User: The target is the bacterial sulfur carrier protein ThiS: MKLVQVTVNGEARDVEEGSTVRALLESLGLGDTLVAVERNREIVPRAQHATATLSGGDRVEVVHFVGGG

The starting nanobody, numbered sequentially along its chain, is: QVQLVESGGGLVQPGGSLRLSCAASGFSIGSGLVHPIGWFRQAPGQGLEAVAAIDNTRGTLYYADSVKGRFTISRDNSKNTLYLQMNSLRAEDTAVYYCAAWIADEDDPDNIDEYWGQGTLVTVSS

Folding the sequences together gives this model.
Amino acid sequence: MKLVQVTVNGEARDVEEGSTVRALLESLGLGDTLVAVERNREIVPRAQHATATLSGGDRVEVVHFVGGG
Amino acid sequence: QVQLVESGGGLVQPGGSLRLSCAASGFSIGSGLVHPIGWFRQAPGQGLEAVAAIDNTRGTLYYADSVKGRFTISRDNSKNTLYLQMNSLRAEDTAVYYCAAWIADEDDPDNIDEYWGQGTLVTVSS
């Protein structure tokens, strides 16, 4: 099992190589939270979360509305 | 088919105003199945930022701290259109602005579809 490093909201985080955006969100406690996700400055819609994979050096922004849900 | 189309972007001087529109089709913007619908922006060289949102399920409005008091989100259900009124614009408000909606399936509320518009560019410069 190999770990790679990505950046999530500006902070470094180790993830398993080949893990998905959905797996990342679950590890952040956001599996049931509606969020907007941007990877390398491109929006990753919810339908792609389970298939979009992470690579070392990826820059991920996870954005959600405070107080909305 | 669900579609979101933004308009109203352009070049404006600091201190000026713009009103963005997001015309929705394929769903009712006022439906309780929409939670949320709102505006995001991406400034040059920056990551995505949430700007303002309406949560039809909870009736909650959201504003980013950087826009509170200057921006107002609203909707007109008869025109099926979401608006963002932007006043007292600053250079740091320069960005591509996107409309986005999360729409639950009536028959399976855990099945939530996510839709984005194409974006409209707002440039605030002297």

Reply: All structures and binding effects here are computed estimates, with no experimental test behind them.

User: What does N111D do to the nanobody?

Reply: Asn111, in CDR3, has no lasting contact with ThiS. The swap is predicted to be neutral. Aspartate finds no partner either, which probably leaves its charge with little to act on. The starting design remains the incumbent, the best so far and the basis for the next mutant.

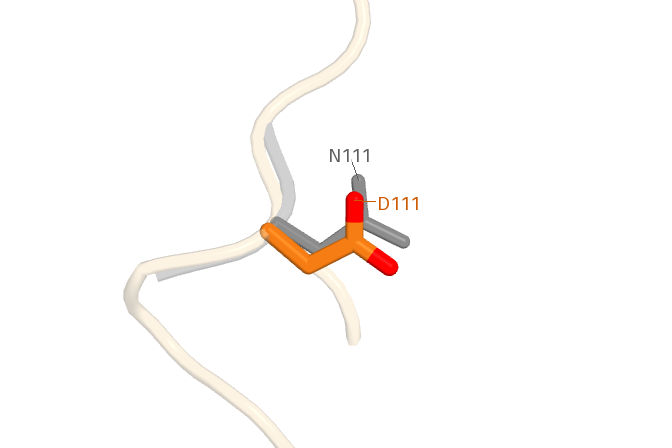
N111D, with the old side chain gray and the new one orange; target residues, blue in close-ups, are too distant to appear here. These views use one predicted model apiece and draw its polar contacts as dashes; the text goes by what most predictions agree on, which may be fewer bonds.

User: And S28T?

Reply: Ser28 sits in CDR1, off the interface. Predicted binding is essentially unchanged, so serine stays. Threonine is also out of reach of ThiS. Elsewhere, binder Gln46 loses a backbone hydrogen bond to target Arg41 and binder Ile112 leaves target Arg46, at no evident cost.

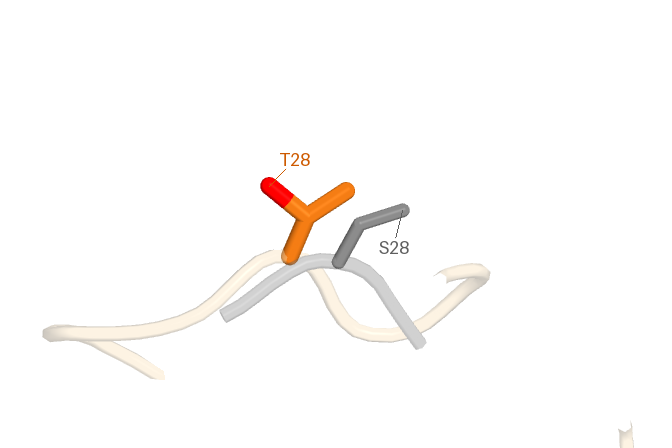
S28T, with no target residue near enough to show.

User: What about W102M?

Reply: Trp102 in CDR3 lies against target Leu34, Ala36 and Phe65. Replacing it is computed to be unfavorable, and the incumbent stands. Methionine reaches Leu34 and Phe65 but misses Ala36, and the binder's other contacts around Phe65 rearrange. A slim, flexible chain probably covers this hydrophobic patch less fully than a broad indole ring.

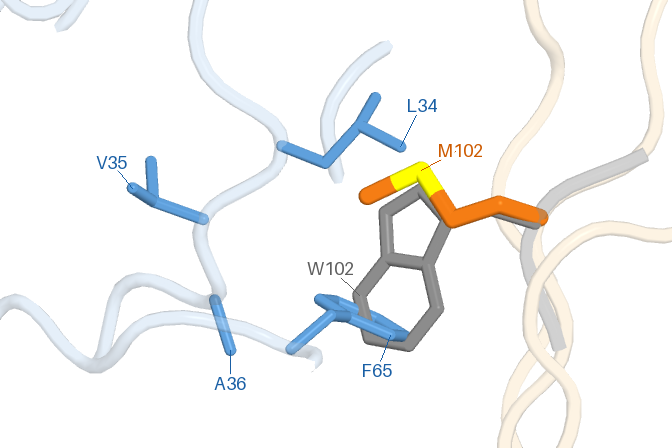
W102M beside target Leu34, Val35, Ala36 and Phe65.

User: How does Y62R fare?

Reply: Tyr62, in CDR2, rests on target Phe65 and Val66. The swap is predicted to be tolerated, with no gain to carry forward. Arginine keeps Val66 but gives up Phe65, as does binder Ala50, and binder Gln46 loses its bond to target Arg41. The tyrosine ring therefore seems dispensable.

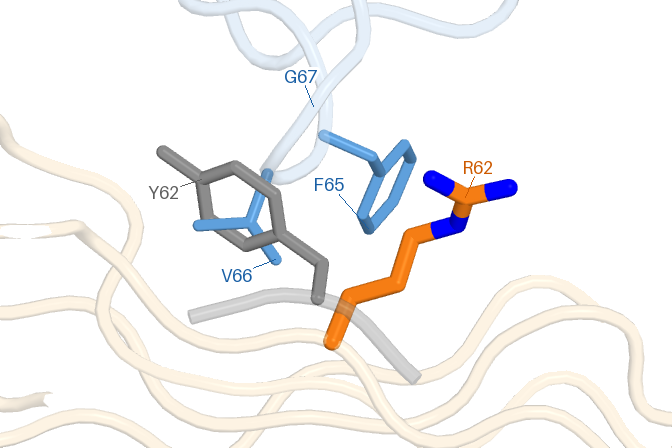
Y62R with target Phe65, Val66 and Gly67.

User: What happens with W102Y?

Reply: This again replaces the tryptophan spanning target Leu34, Ala36 and Phe65. The mutant is predicted to be damaging and is dropped. Tyrosine adds a hydrogen bond to the backbone of target Val35, yet like methionine it holds Leu34 and Phe65 while losing Ala36. The shared loss suggests that covering the whole patch matters more than aromatic character or an extra polar bond.

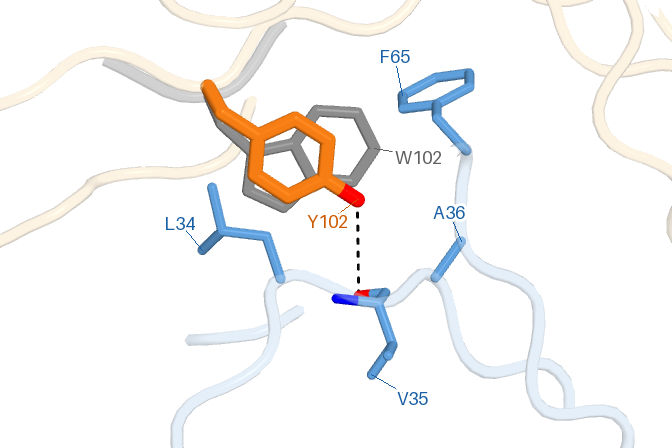
W102Y alongside target Leu34, Val35, Ala36 and Phe65.

User: And E114D?

Reply: Glu114 in CDR3 leans on target Pro45 and Arg46 and hydrogen-bonds to the Arg46 backbone. Shortening it is computed to be favorable, making this mutant the incumbent. Aspartate preserves the bond and the Pro45 contact, though neither it nor binder Ile112 now presses against Arg46. Lost contacts alone do not explain a gain; perhaps the shorter acid makes the same bond with less flexibility to surrender.

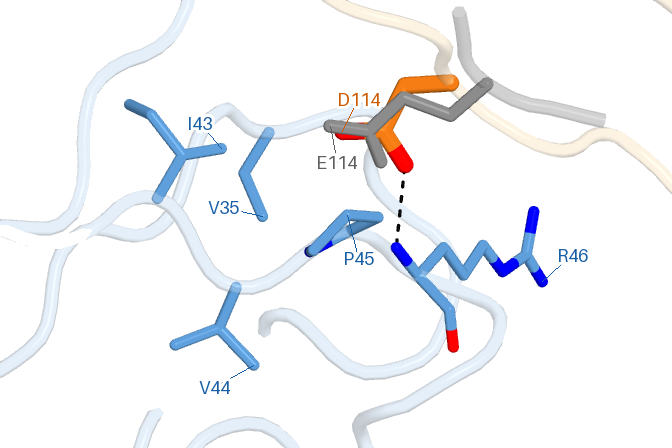
E114D among target Val35, Ile43, Val44, Pro45 and Arg46.

User: What comes of D113L/D114E?

Reply: In CDR3, Asp113 only grazes target Arg46 and Ala47, while Asp114 holds target Pro45 and the Arg46 backbone. Together the swaps are computed to be unfavorable, so both aspartates stay. Leu113 finds no stable partner, and Glu114 restores the earlier packing against Arg46, including that of binder Ile112. Undoing E114D plausibly contributes, but the leucine's share cannot be separated.

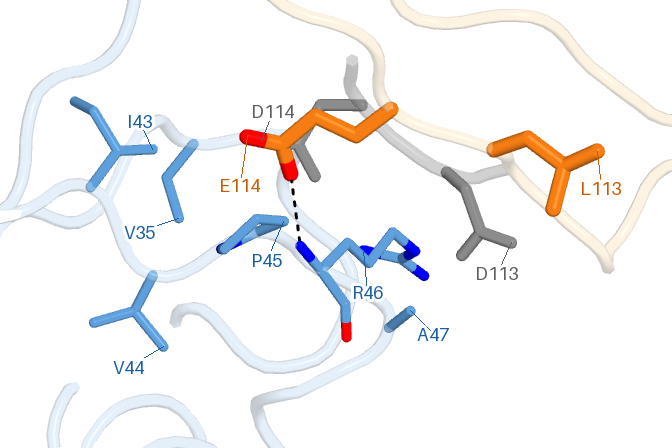
D113L/D114E near target residues including Pro45, Arg46 and Ala47.

User: How about A53F?

Reply: Ala53, in CDR2, touches target Phe65. The prediction is neutral, leaving the incumbent in place. The new ring meets the same residue while binder Ala50 loses touch with it, so the added bulk may just trade one contact for another.

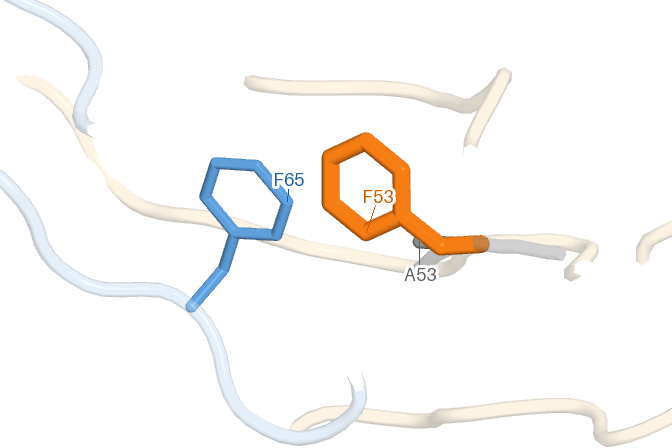
A53F next to target Phe65.

User: What does P36F do?

Reply: The binder's Pro36, in CDR1, also sits against target Phe65. This swap is predicted to be advantageous and joins E114D in the incumbent. Phenylalanine reaches target Leu34 as well as Phe65, probably burying more hydrophobic surface, although binder Ala50 parts from Phe65. In CDR3, Asn111 gains a hydrogen bond and Asp113 a salt bridge to target Arg46, so some of the benefit may be indirect.

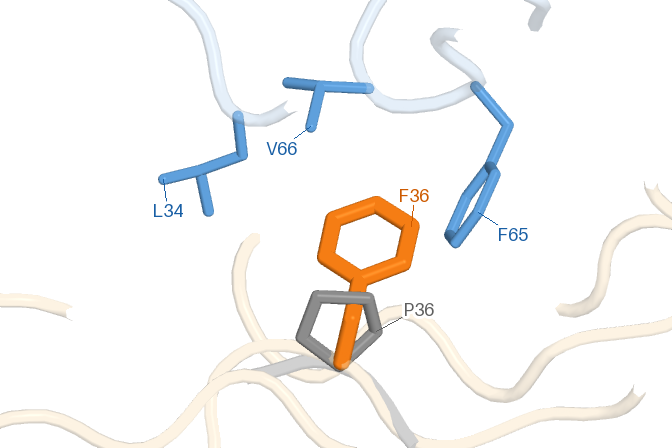
P36F with target Leu34, Phe65 and Val66.

User: And A53L/R58E?

Reply: Both are in CDR2, where Ala53 now only brushes target Phe65 and Arg58 skims target Gly67. The pair is computed to be favorable, and both swaps enter the incumbent. Leu53 settles against Phe65, while Glu58 has no persistent contact. Binder Leu48 picks up target Val63, and binder Tyr62 leaves Phe65. Better filling by leucine is a plausible cause, but removing the arginine or changing the charge could also matter.

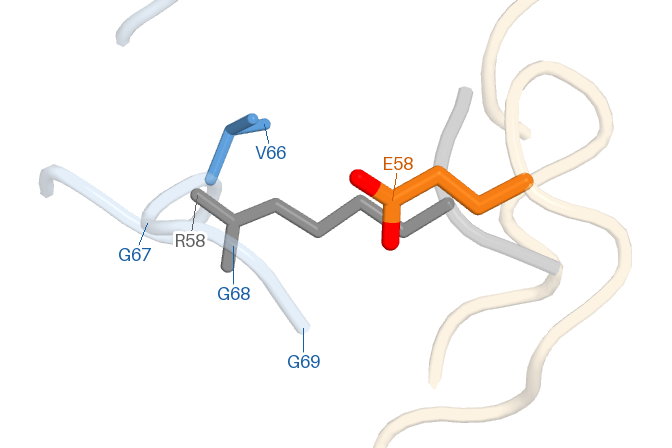
The R58E swap of this pair, with target Val66, Gly67, Gly68 and Gly69.

User: What is the effect of E58Y?

Reply: Glu58 has no regular partner on ThiS. Tyrosine is predicted to be tolerated, without displacing the incumbent. It forms no lasting contact either, perhaps because the target's nearby glycine tail offers a ring little to rest on.

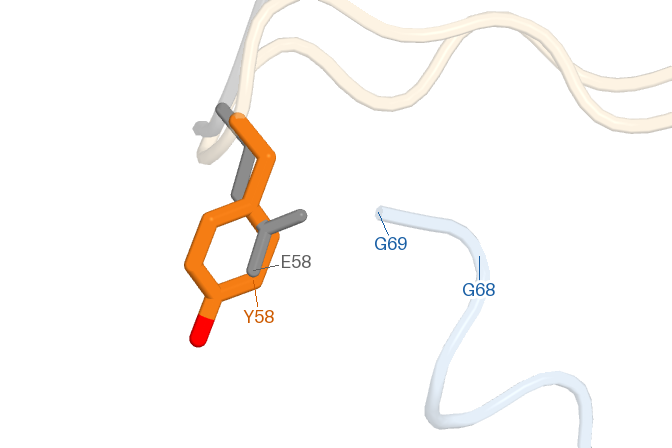
E58Y near target Gly68 and Gly69.

User: And D114M?

Reply: Asp114 lies against target Pro45 and bonds to the backbone of target Arg46. The swap is predicted to be severely damaging, and aspartate is retained. The mutant has no reliably modeled binding arrangement, so its contacts cannot be described. Methionine lacks the carboxylate shared by aspartate and glutamate, which suggests that their hydrogen bond is an important anchor.

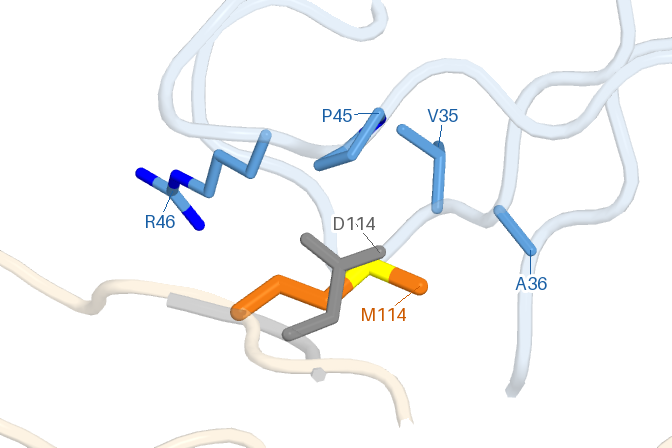
D114M with target Val35, Ala36, Pro45 and Arg46.

User: How does F36Y compare?

Reply: In the incumbent, Phe36 covers target Leu34, Phe65 and Val66. Adding a hydroxyl is computed to be neutral, so phenylalanine stays. Tyrosine touches the same residues, implying that the ring does the work in both.

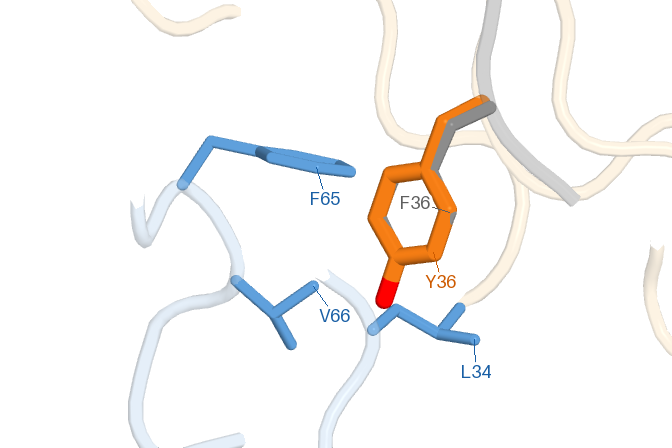
F36Y beside target Leu34, Phe65 and Val66.

User: What about E58Q?

Reply: Glu58 still makes no sustained contact with the target. Predicted binding hardly moves, and the incumbent is kept. Glutamine is just as unengaged. With glutamate, tyrosine and glutamine all comparable, a negative charge here appears unnecessary.

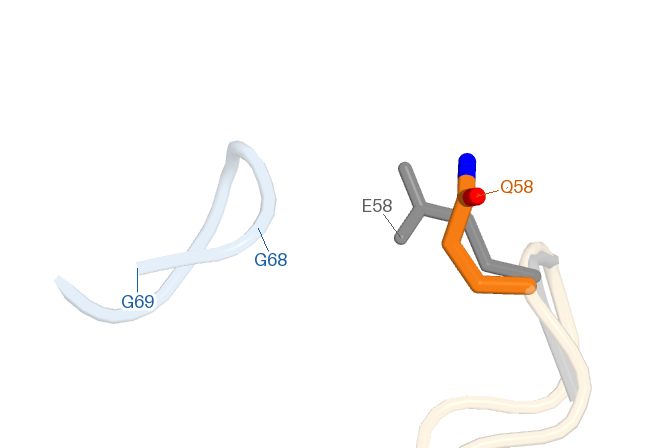
E58Q alongside target Gly68 and Gly69.

User: What happens with F36I/D113F?

Reply: Binder Phe36 contacts target Leu34, Phe65 and Val66, and binder Asp113 forms a salt bridge with target Arg46. The combination is predicted to be tolerated but no better, and is not adopted. Ile36 retains only Phe65, while Phe113 exchanges the salt bridge for nonpolar contact with target Arg46 and Ala47. A gain at one site may offset a loss at the other, or both may matter little.

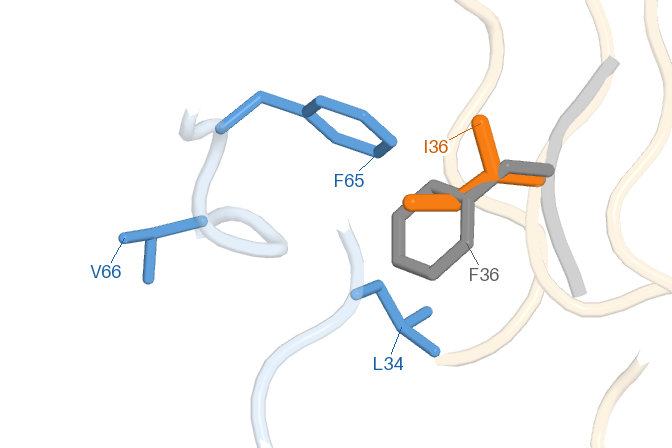
The F36I swap of this pair, with target Leu34, Phe65 and Val66.

User: And L53A/D114E?

Reply: Binder Leu53 rests on target Phe65, and binder Asp114 engages target Pro45 and the Arg46 backbone. Reverting both is computed to be strongly unfavorable, so the incumbent holds. Ala53 falls short of the target. Glu114 keeps the aspartate's contacts and also leans on Arg46, as does binder Ile112, while binder Phe40 gains target Val63. These additions do not compensate. A gap beside Phe65 and a less suitable acid at 114 may both contribute, though this mutant cannot apportion the loss.

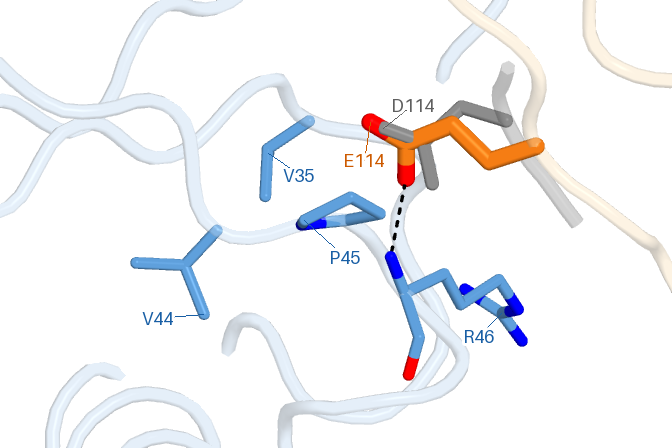
The D114E swap of this pair, with target Val35, Val44, Pro45 and Arg46.

User: Which design is best overall?

Reply: The incumbent carrying P36F/A53L/R58E/E114D is predicted to bind far better than the starting nanobody, and its interface is modeled with confidence.

Its sequence is: QVQLVESGGGLVQPGGSLRLSCAASGFSIGSGLVHFIGWFRQAPGQGLEAVALIDNTEGTLYYADSVKGRFTISRDNSKNTLYLQMNSLRAEDTAVYYCAAWIADEDDPDNIDDYWGQGTLVTVSS

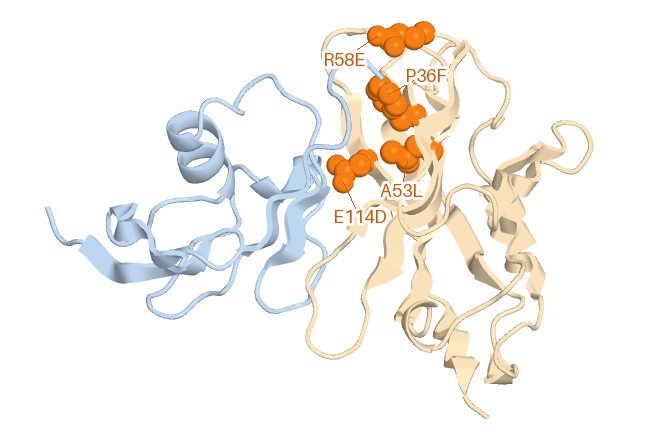
The final complex, with ThiS pale blue, the nanobody pale orange and the side chains of P36F/A53L/R58E/E114D as orange spheres.

User: What does ThiS want from a binder?

Reply: The predictions favor broad hydrophobic coverage of target Leu34, Ala36, Phe65 and Val66. On the binder, that means tryptophan at 102, an aromatic ring such as phenylalanine or tyrosine at 36, and probably leucine at 53, although its benefit is never seen in isolation.

At target Pro45 and Arg46, they favor a short hydrogen-bond acceptor, aspartate, at binder position 114. Binder Asn111 and Asp113 add polar contacts to Arg46, though neither is shown to be essential. The framework completes the modeled interface, with binder Phe40 on target Ala36 and Phe65, binder Trp116 on target Ala36 and Ile43, binder Leu48 on target Glu38 and Val63, and binder Gln42 hydrogen-bonded to Glu38. No mutant probes those positions.

Binder positions 28, 58 and 62 appear to allow some variety. The predictions argue against shrinking Trp102 to methionine or tyrosine, against lengthening Asp114 to glutamate, and above all against replacing that acid with a nonpolar side chain such as methionine.